The target is the CRISPR-associated endoribonuclease Cas2 from Gammaproteobacteria: MYVVVFYDVPAKRTRLFYKLLARYLHWRQNSVFCGDLTEATYKRLRRELAELSEDDDRLAFVSTENRHNVTVEFVEHQKSRLDDGHQGSEVL

The starting binder is a nanobody: EVQLVESGGGLVQPGRSLTLSCAASGFTVSKYIMGWYRQAPGKQRELVAAIFYIILLYADSVKGRFTISRDNAKNSIYLQMNSLRPEDTALYYCAAGRSTDGFKYWGQGTQVTVSS

A model of the two together, with the target as the first chain:
């Protein structure tokens, strides 16, 4: 299955999420990882991220059988908050 | 109790437009990942579009033609479908999930048929 993971966590924990997600998925853009997983591996990833997560974290998991043909867009207001330095070059 | 109720499906000609609605109850749509999936006969259910917090996702087959949106006041999501094609014919499901659960809740589906 093709999986997309989004995360928005406090800066002090962003690296932990990056390192965990990089073991399972490929970095696509800031706060977004994606790739192909088996059902078993997908469930394991969700469990590991749940153990790392706190109540104020924003996580989303999207899976599809329609392989790797997914476009990711950010809401305009949220894109401005996520990229204070290079808005146009980091909007992905 | 969590419920998702789709509406707005129907029979339309190719090139025409249709708007699907999904009314949610038992949770706040702004706190959940919300999405539209579709399933054609003999095929696996596939993602069409999803919305969560600051992110929008579209299947490449529908990008530029379909738009997902969220109305927090009505606790609802929508799928605007433009330039419909016969291959968009499917049963369309509203789905919701929270945090690390993935999509846990599903509606009953609304049929979209695109035919000459």
């Amino acid at each position: 299955m093709y999986v997309v993971v989004f995360y928005d966590v406090p800066a002090k924990r962003t690296r932990l999420f990056y390192k965990l997600l990089a073991r399972y998925l490929h970095w696509r853009q800031n706060s977004v990882f994606c790739g192909d997983l088996t059902e078993a591996t997908y469930k394991r990833l969700r469990r590991e991220l749940a153990e790392l997560s706190e109540d104020d974290d924003r996580l989303a998991f999207v899976s599809t059988e329609n392989r790797h043909n997914v476009t990711v867009e950010f809401v305009e207001h949220q894109k401005s908050r996520l990229d204070d330095g290079h808005q146009g070059s980091e909007v992905l | 109790e969590v419920q998702l109720v789709e509406s707005g499906g129907g029979l339309v000609q190719p090139g025409r437009s249709l708007t699907l609605s999904c009314a949610a109850s038992g949770f706040t749509v702004s706190k959940y990942i919300m999405g539209w999936y579709r399933q054609a006969p003999g095929k696996q259910r596939e993602l069409v579009a999803a919305i969560f917090y600051i992110i929008l996702l579209y299947a490449d087959s529908v990008k530029g033609r379909f738009t997902i949106s969220r109305d927090n006041a009505k606790n609802s999501i929508y799928l605007q479908m433009n330039s419909l094609r016969p291959e968009d014919t499917a049963l369309y499901y509203c789905a919701a999930g929270r945090s690390t659960d993935g999509f846990k809740y599903w509606g009953q589906g609304t049929q979209v048929t695109v035919s000459s």

Numbering runs sequentially along each chain, with no antibody scheme. All structures and binding outcomes here are computed predictions, and none comes from an assay.

The site is mostly beta sheet. The binder's CDR2 pairs backbone to backbone with target T71, E73 and V75, and lays side chains over target V4, F6, A60 and V62. CDR3 reaches the target helix carrying R46, L49 and A50, while the framework meets target S63 to N66. Each mutant makes one substitution in the baseline, the best binder so far.

We begin with Y to L at position 58, predicted to bind about as well as the baseline. Leucine keeps the backbone hydrogen bond to target T71 but gives up tyrosine's packing against target E73, so that packing seems to contribute little. Y58 stays.

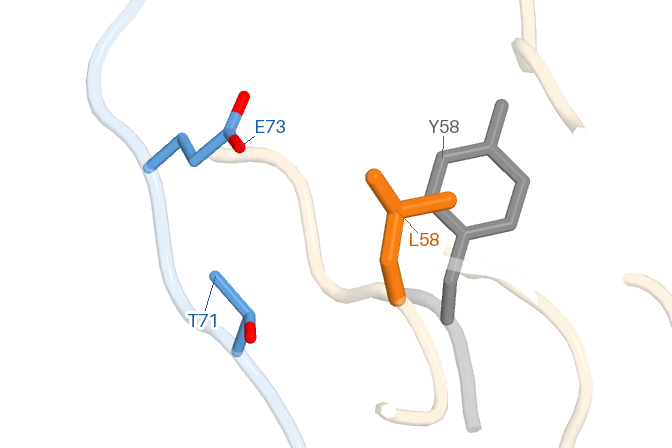
Y to L at position 58, with the old side chain gray, the new one orange, and target T71 and E73 blue. The close-ups each come from a single predicted structure, whose polar contacts are dashed; the text follows the consensus of the predictions, so the two can differ.

Taken on its own, I to V at position 54 appears neutral for predicted binding. The shorter side chain no longer reaches target L82, and binder L47 stops packing against target T64. The backbone bond to target V75 survives and may matter more. I54 stays.

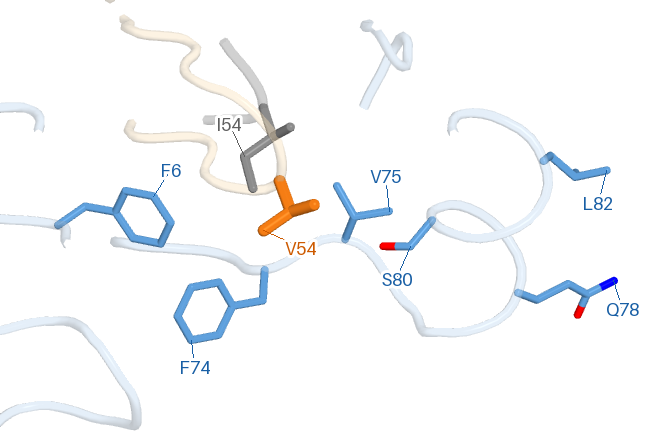
I to V at position 54, near target F74, V75 and L82.

With L to I at position 57, computed affinity improves. Both isomers touch target V4 and V62, and binder I51 now meets target L92. Isoleucine branches next to the backbone and favors extended strands, which may suit this paired stretch of CDR2. This mutant becomes the baseline.

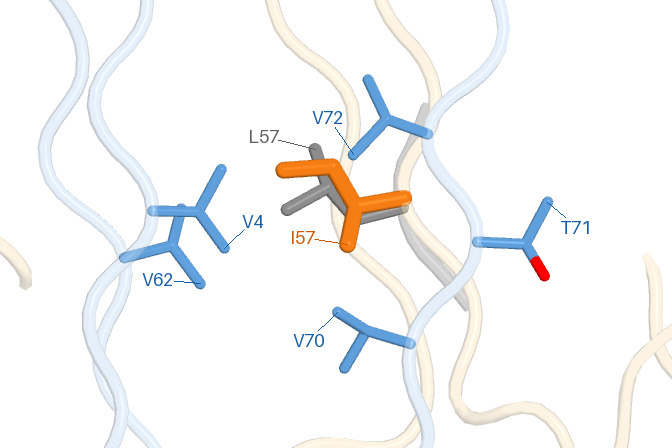
L to I at position 57, near target V4, V62 and V70.

G to Q at position 97 yields a binder predicted to grip far less firmly. This CDR3 glycine has no steady contact. Glutamine gains a hydrogen bond to the backbone of target F61, but binder T100 leaves target L49 and A50. The added side chain probably displaces the loop, costing more than the bond repays.

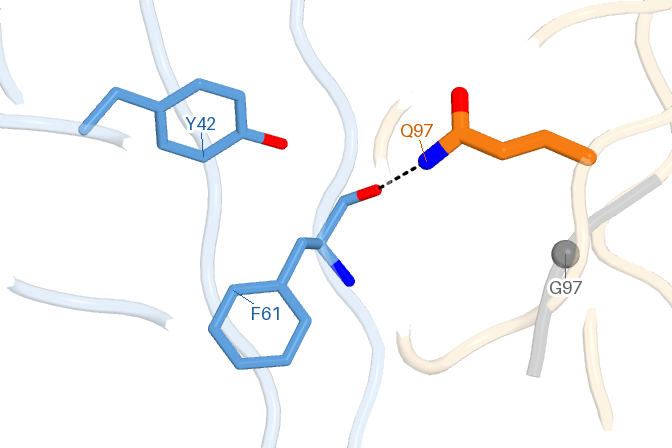
G to Q at position 97, near target Y42 and F61.

T to N at position 100 is expected to bind more loosely than the baseline. Threonine nestles among target R46, L49, A50 and F61, whereas asparagine rests only against target L59. A polar amide with no methyl group is plausibly a poorer match for this largely nonpolar patch.

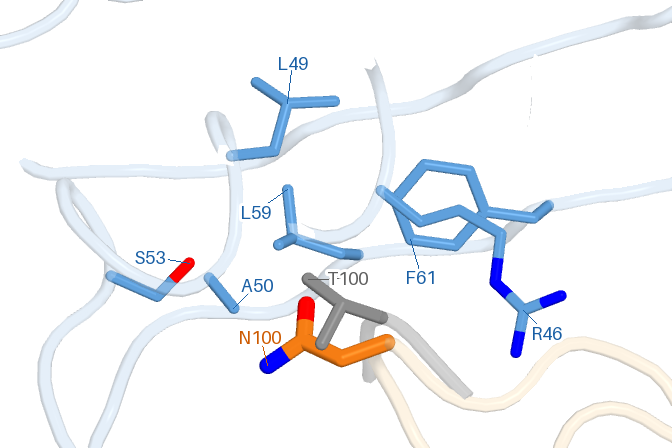
T to N at position 100, near target L49, A50, L59 and F61.

By itself, I to F at position 57 strongly disfavors binding in the prediction. Isoleucine sits against target V4 and V62, but the mutant cannot be placed reliably on the target, so there are no new contacts to read. The ring may simply be too large for the space.

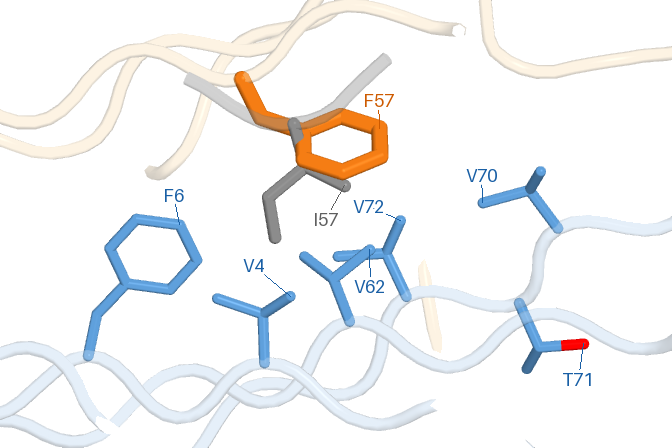
I to F at position 57, near target V4, F6 and V62.

For Y to S at position 53, modelled affinity falls far below the baseline. This CDR2 tyrosine lies against target F6, D8 and R58 and hydrogen bonds to the arginine. Serine retains only the F6 contact, apparently being too short to bring its hydroxyl to the charged residues.

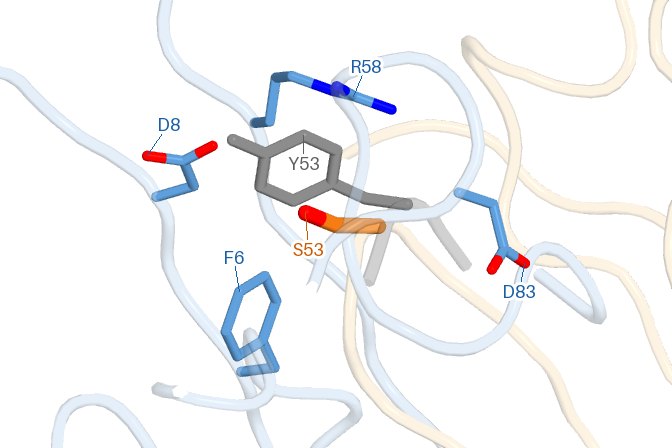
Y to S at position 53, near target F6, D8 and R58.

L to F at position 56 gives a weaker predicted hold. Both residues bond through the backbone to target E73 and touch target V75, so the local contacts do not explain the decline. Elsewhere, binder I51 parts from target L92, which may or may not contribute.

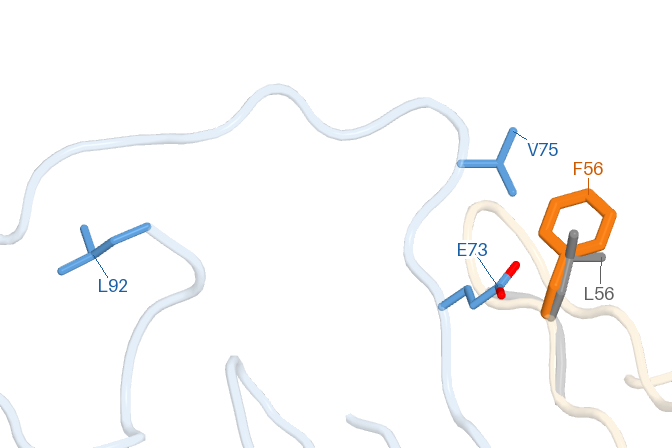
L to F at position 56, near target E73, V75 and L92.

Y to H at position 58 is likely on par with the baseline, according to the calculation. Histidine keeps the backbone bond to target T71 without tyrosine's packing against target E73. Binder K63 also loses target E73, and binder I51 loses target L92, all at no evident cost. The baseline is unchanged.

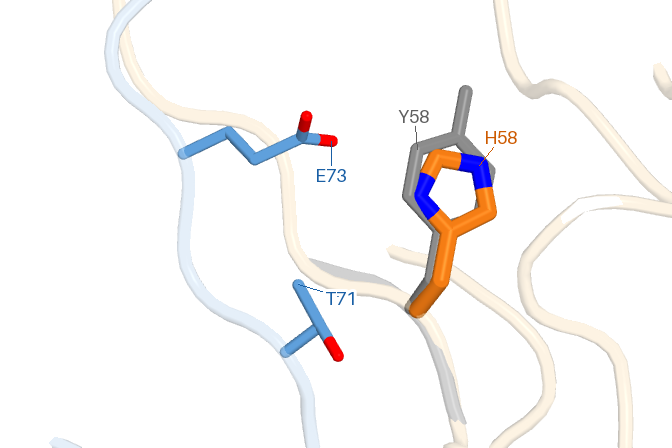
Y to H at position 58, near target T71 and E73.

Considered alone, Y to W at position 53 is predicted to disfavor binding. Tryptophan still covers target F6, D8 and R58 but loses the hydrogen bond to R58. Binder I55 and K63 also slip from target V72 and E73, respectively. Both tyrosine's hydroxyl and its size may therefore matter.

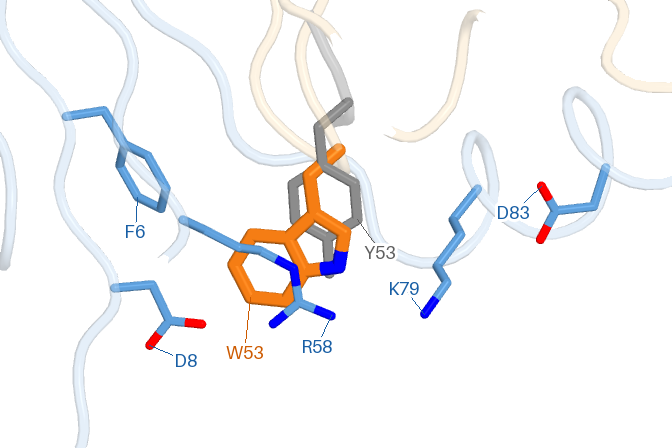
Y to W at position 53, near target F6, D8 and R58.

With F to E at position 103, computed affinity declines. This CDR3 phenylalanine leans on target V62, while glutamate finds no lasting partner. The binder shifts, gaining a backbone bond between its R98 and target F61 but losing framework contacts with target S63 and E65. A charge is presumably unwelcome beside the nonpolar valine.

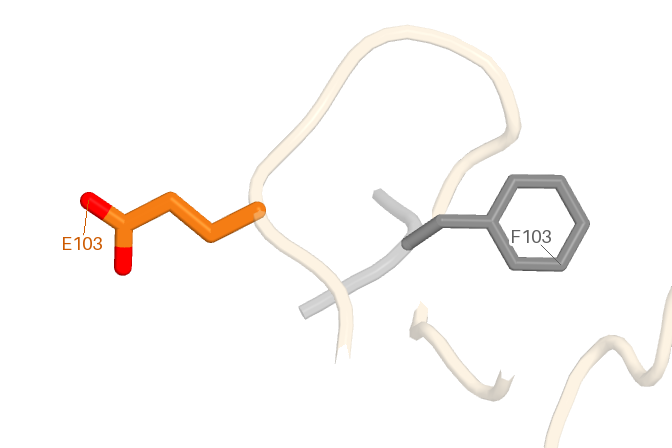
F to E at position 103, with the old binder laid onto the new pose.

A to F at position 50 produces a binder expected to hold less firmly. This CDR2 alanine only grazes target V62, and phenylalanine makes no steady contact at all. The binder moves, and its Y37, Q44 and L47 lose target S63, E65 and V62, respectively. Light contact does not necessarily mean there is room to fill.

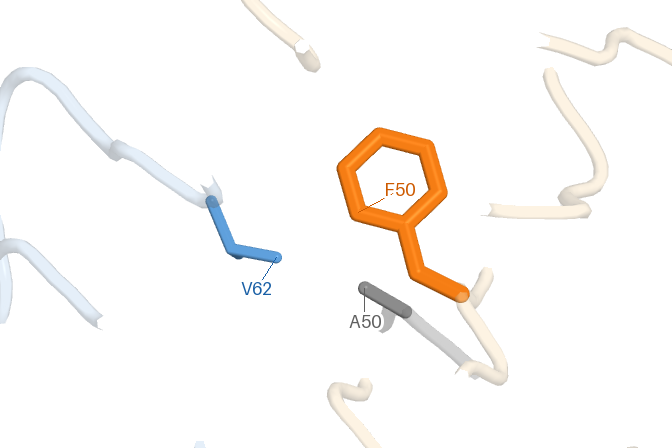
A to F at binder position 50, near target V62.

I to V at position 33 is predicted to bind more tightly than the baseline. In CDR1, isoleucine touches target A60 and V62. Valine keeps only A60, but binder A50 now settles against target V62, suggesting that trimming one carbon lets the neighboring surface sit closer. The new baseline carries both V33 and I57.

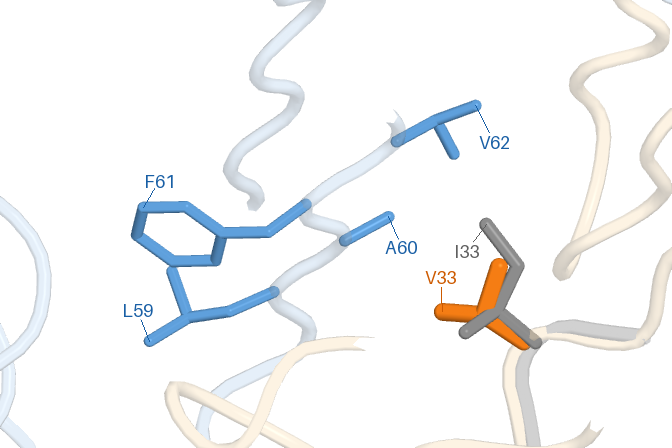
I to V at position 33, near target A60 and V62.

On its own, Y to S at position 58 appears binding-neutral in the model. Packing against target E73 goes, as does binder I51's contact with target L92, while the backbone bond to target T71 remains. Leucine, histidine and serine all behave alike, so this position probably works through its backbone. Y58 is retained.

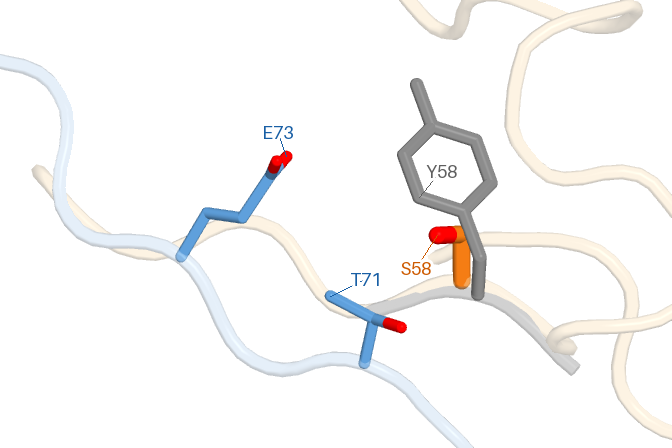
Y to S at position 58, near target T71 and E73.

For G to D at position 102, computed affinity drops sharply. Glycine lies just within reach of target Y42, R46 and F61, whereas aspartate keeps no stable contact. The binder repositions: its S99 and T100 engage target F61 in new ways, but its V33, Y37 and Q44 lose their partners. CDR3 may need glycine's small size or backbone freedom here.

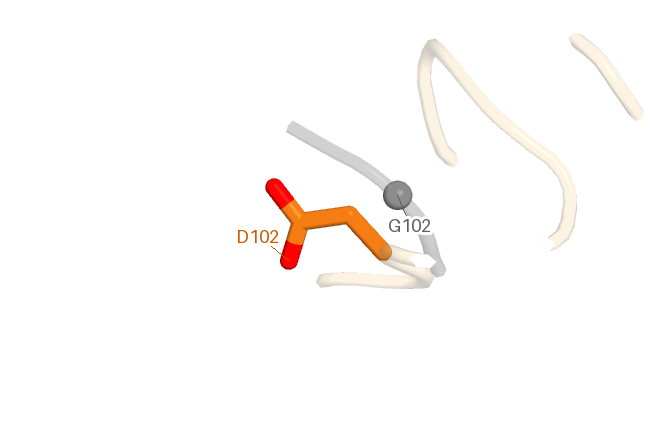
G to D at position 102, with the old binder laid onto the new pose.

T to N at position 100, now made alongside V33, leaves a far weaker predicted grip. Threonine's packing against target L49, A50 and F61 gives way to glancing contact with target R46, L59 and F61. Binder S99 picks up target L59, apparently without compensating. The preference for threonine thus holds in both backgrounds.

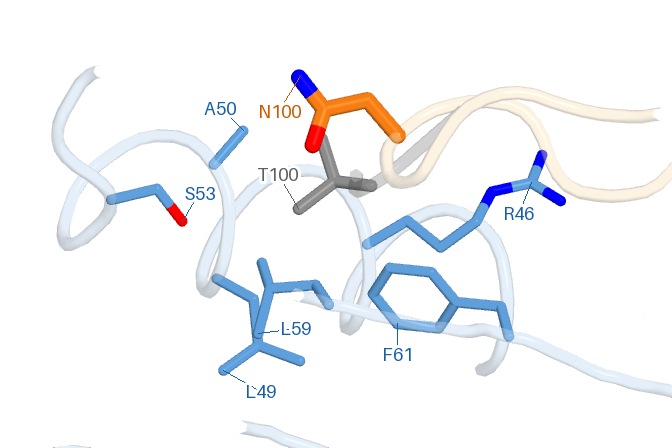
T to N at position 100, near target R46, L49, A50 and F61.

S to W at position 99 is expected to bind far more loosely than the baseline. Serine merely brushes target L59 and F61, while tryptophan spreads across target L49, A50, S53, L59, A60 and F61. Binder T100, however, loses target L49, A50 and F61. The ring seems to evict a neighbor that fits this patch better.

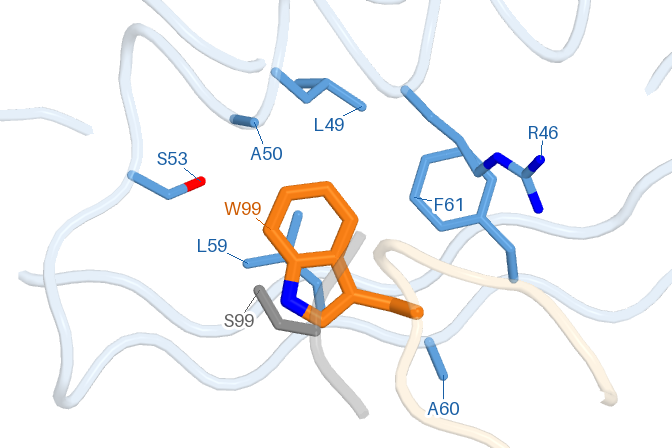
S to W at position 99, near target L49, A50, S53 and F61.

In isolation, I to L at position 55 makes little difference to predicted binding. Leucine keeps target F6 and F74 but loses target V72. Binder L56 gains packing against target E73, and binder I51 loses target L92. Either isomer seems able to cover the two aromatic rings, and I55 stays.

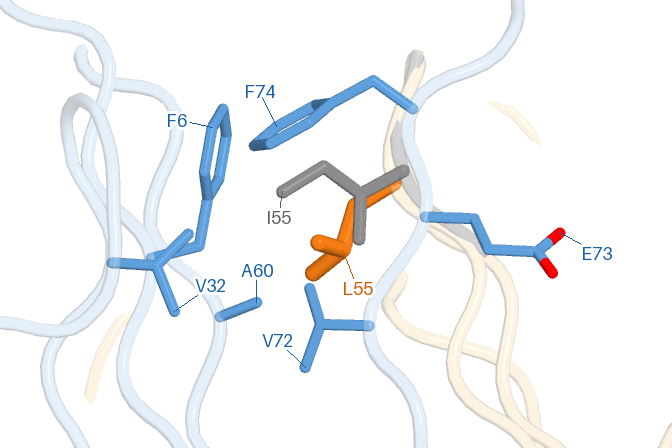
I to L at position 55, near target F6, V72 and F74.

The best design overall combines L to I at position 57 with I to V at position 33: EVQLVESGGGLVQPGRSLTLSCAASGFTVSKYVMGWYRQAPGKQRELVAAIFYIILIYADSVKGRFTISRDNAKNSIYLQMNSLRPEDTALYYCAAGRSTDGFKYWGQGTQVTVSS

It is predicted to bind far better than the starting nanobody, with moderate confidence in the modelled interface.

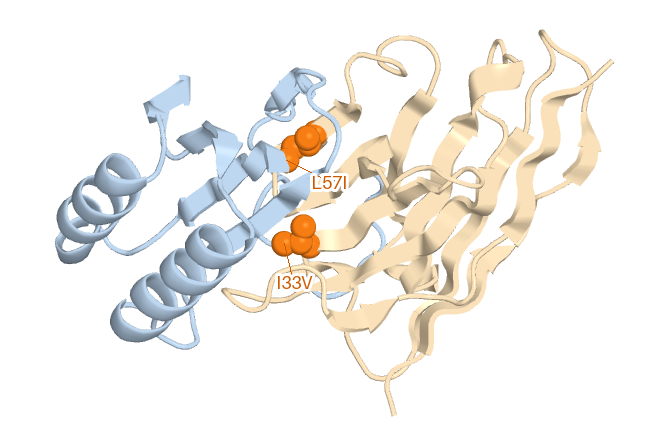
The final complex, with the target pale blue, the binder pale orange, and the substituted side chains V33 and I57 as orange spheres.

The predictions favor a binder that pairs its backbone with the target's edge from N69 to V75, using binder positions 54, 56, 58 and 60, and covers the neighboring sheet with closely fitted nonpolar side chains. That means isoleucine at 57 against target V4 and V62, valine at 33 against target A60, and alanine at 50 and phenylalanine at 103 against target V62. Position 55 accepts isoleucine or leucine, 54 accepts isoleucine or valine, and 58 tolerates varied chemistry. Binder F52 and the framework contacts also line the interface, though no substitution tests them.

Position 53 does best with tyrosine, which offers a ring to target F6 and a hydrogen bond to target R58 or, in the final model, D8. In CDR3, the predictions favor threonine at 100 against target L49, A50 and F61, with small residues at 97, 99 and 102. They argue against phenylalanine at 50, 56 or 57, acidic residues at 102 or 103, and new contacts that come at the price of displacing binder T100.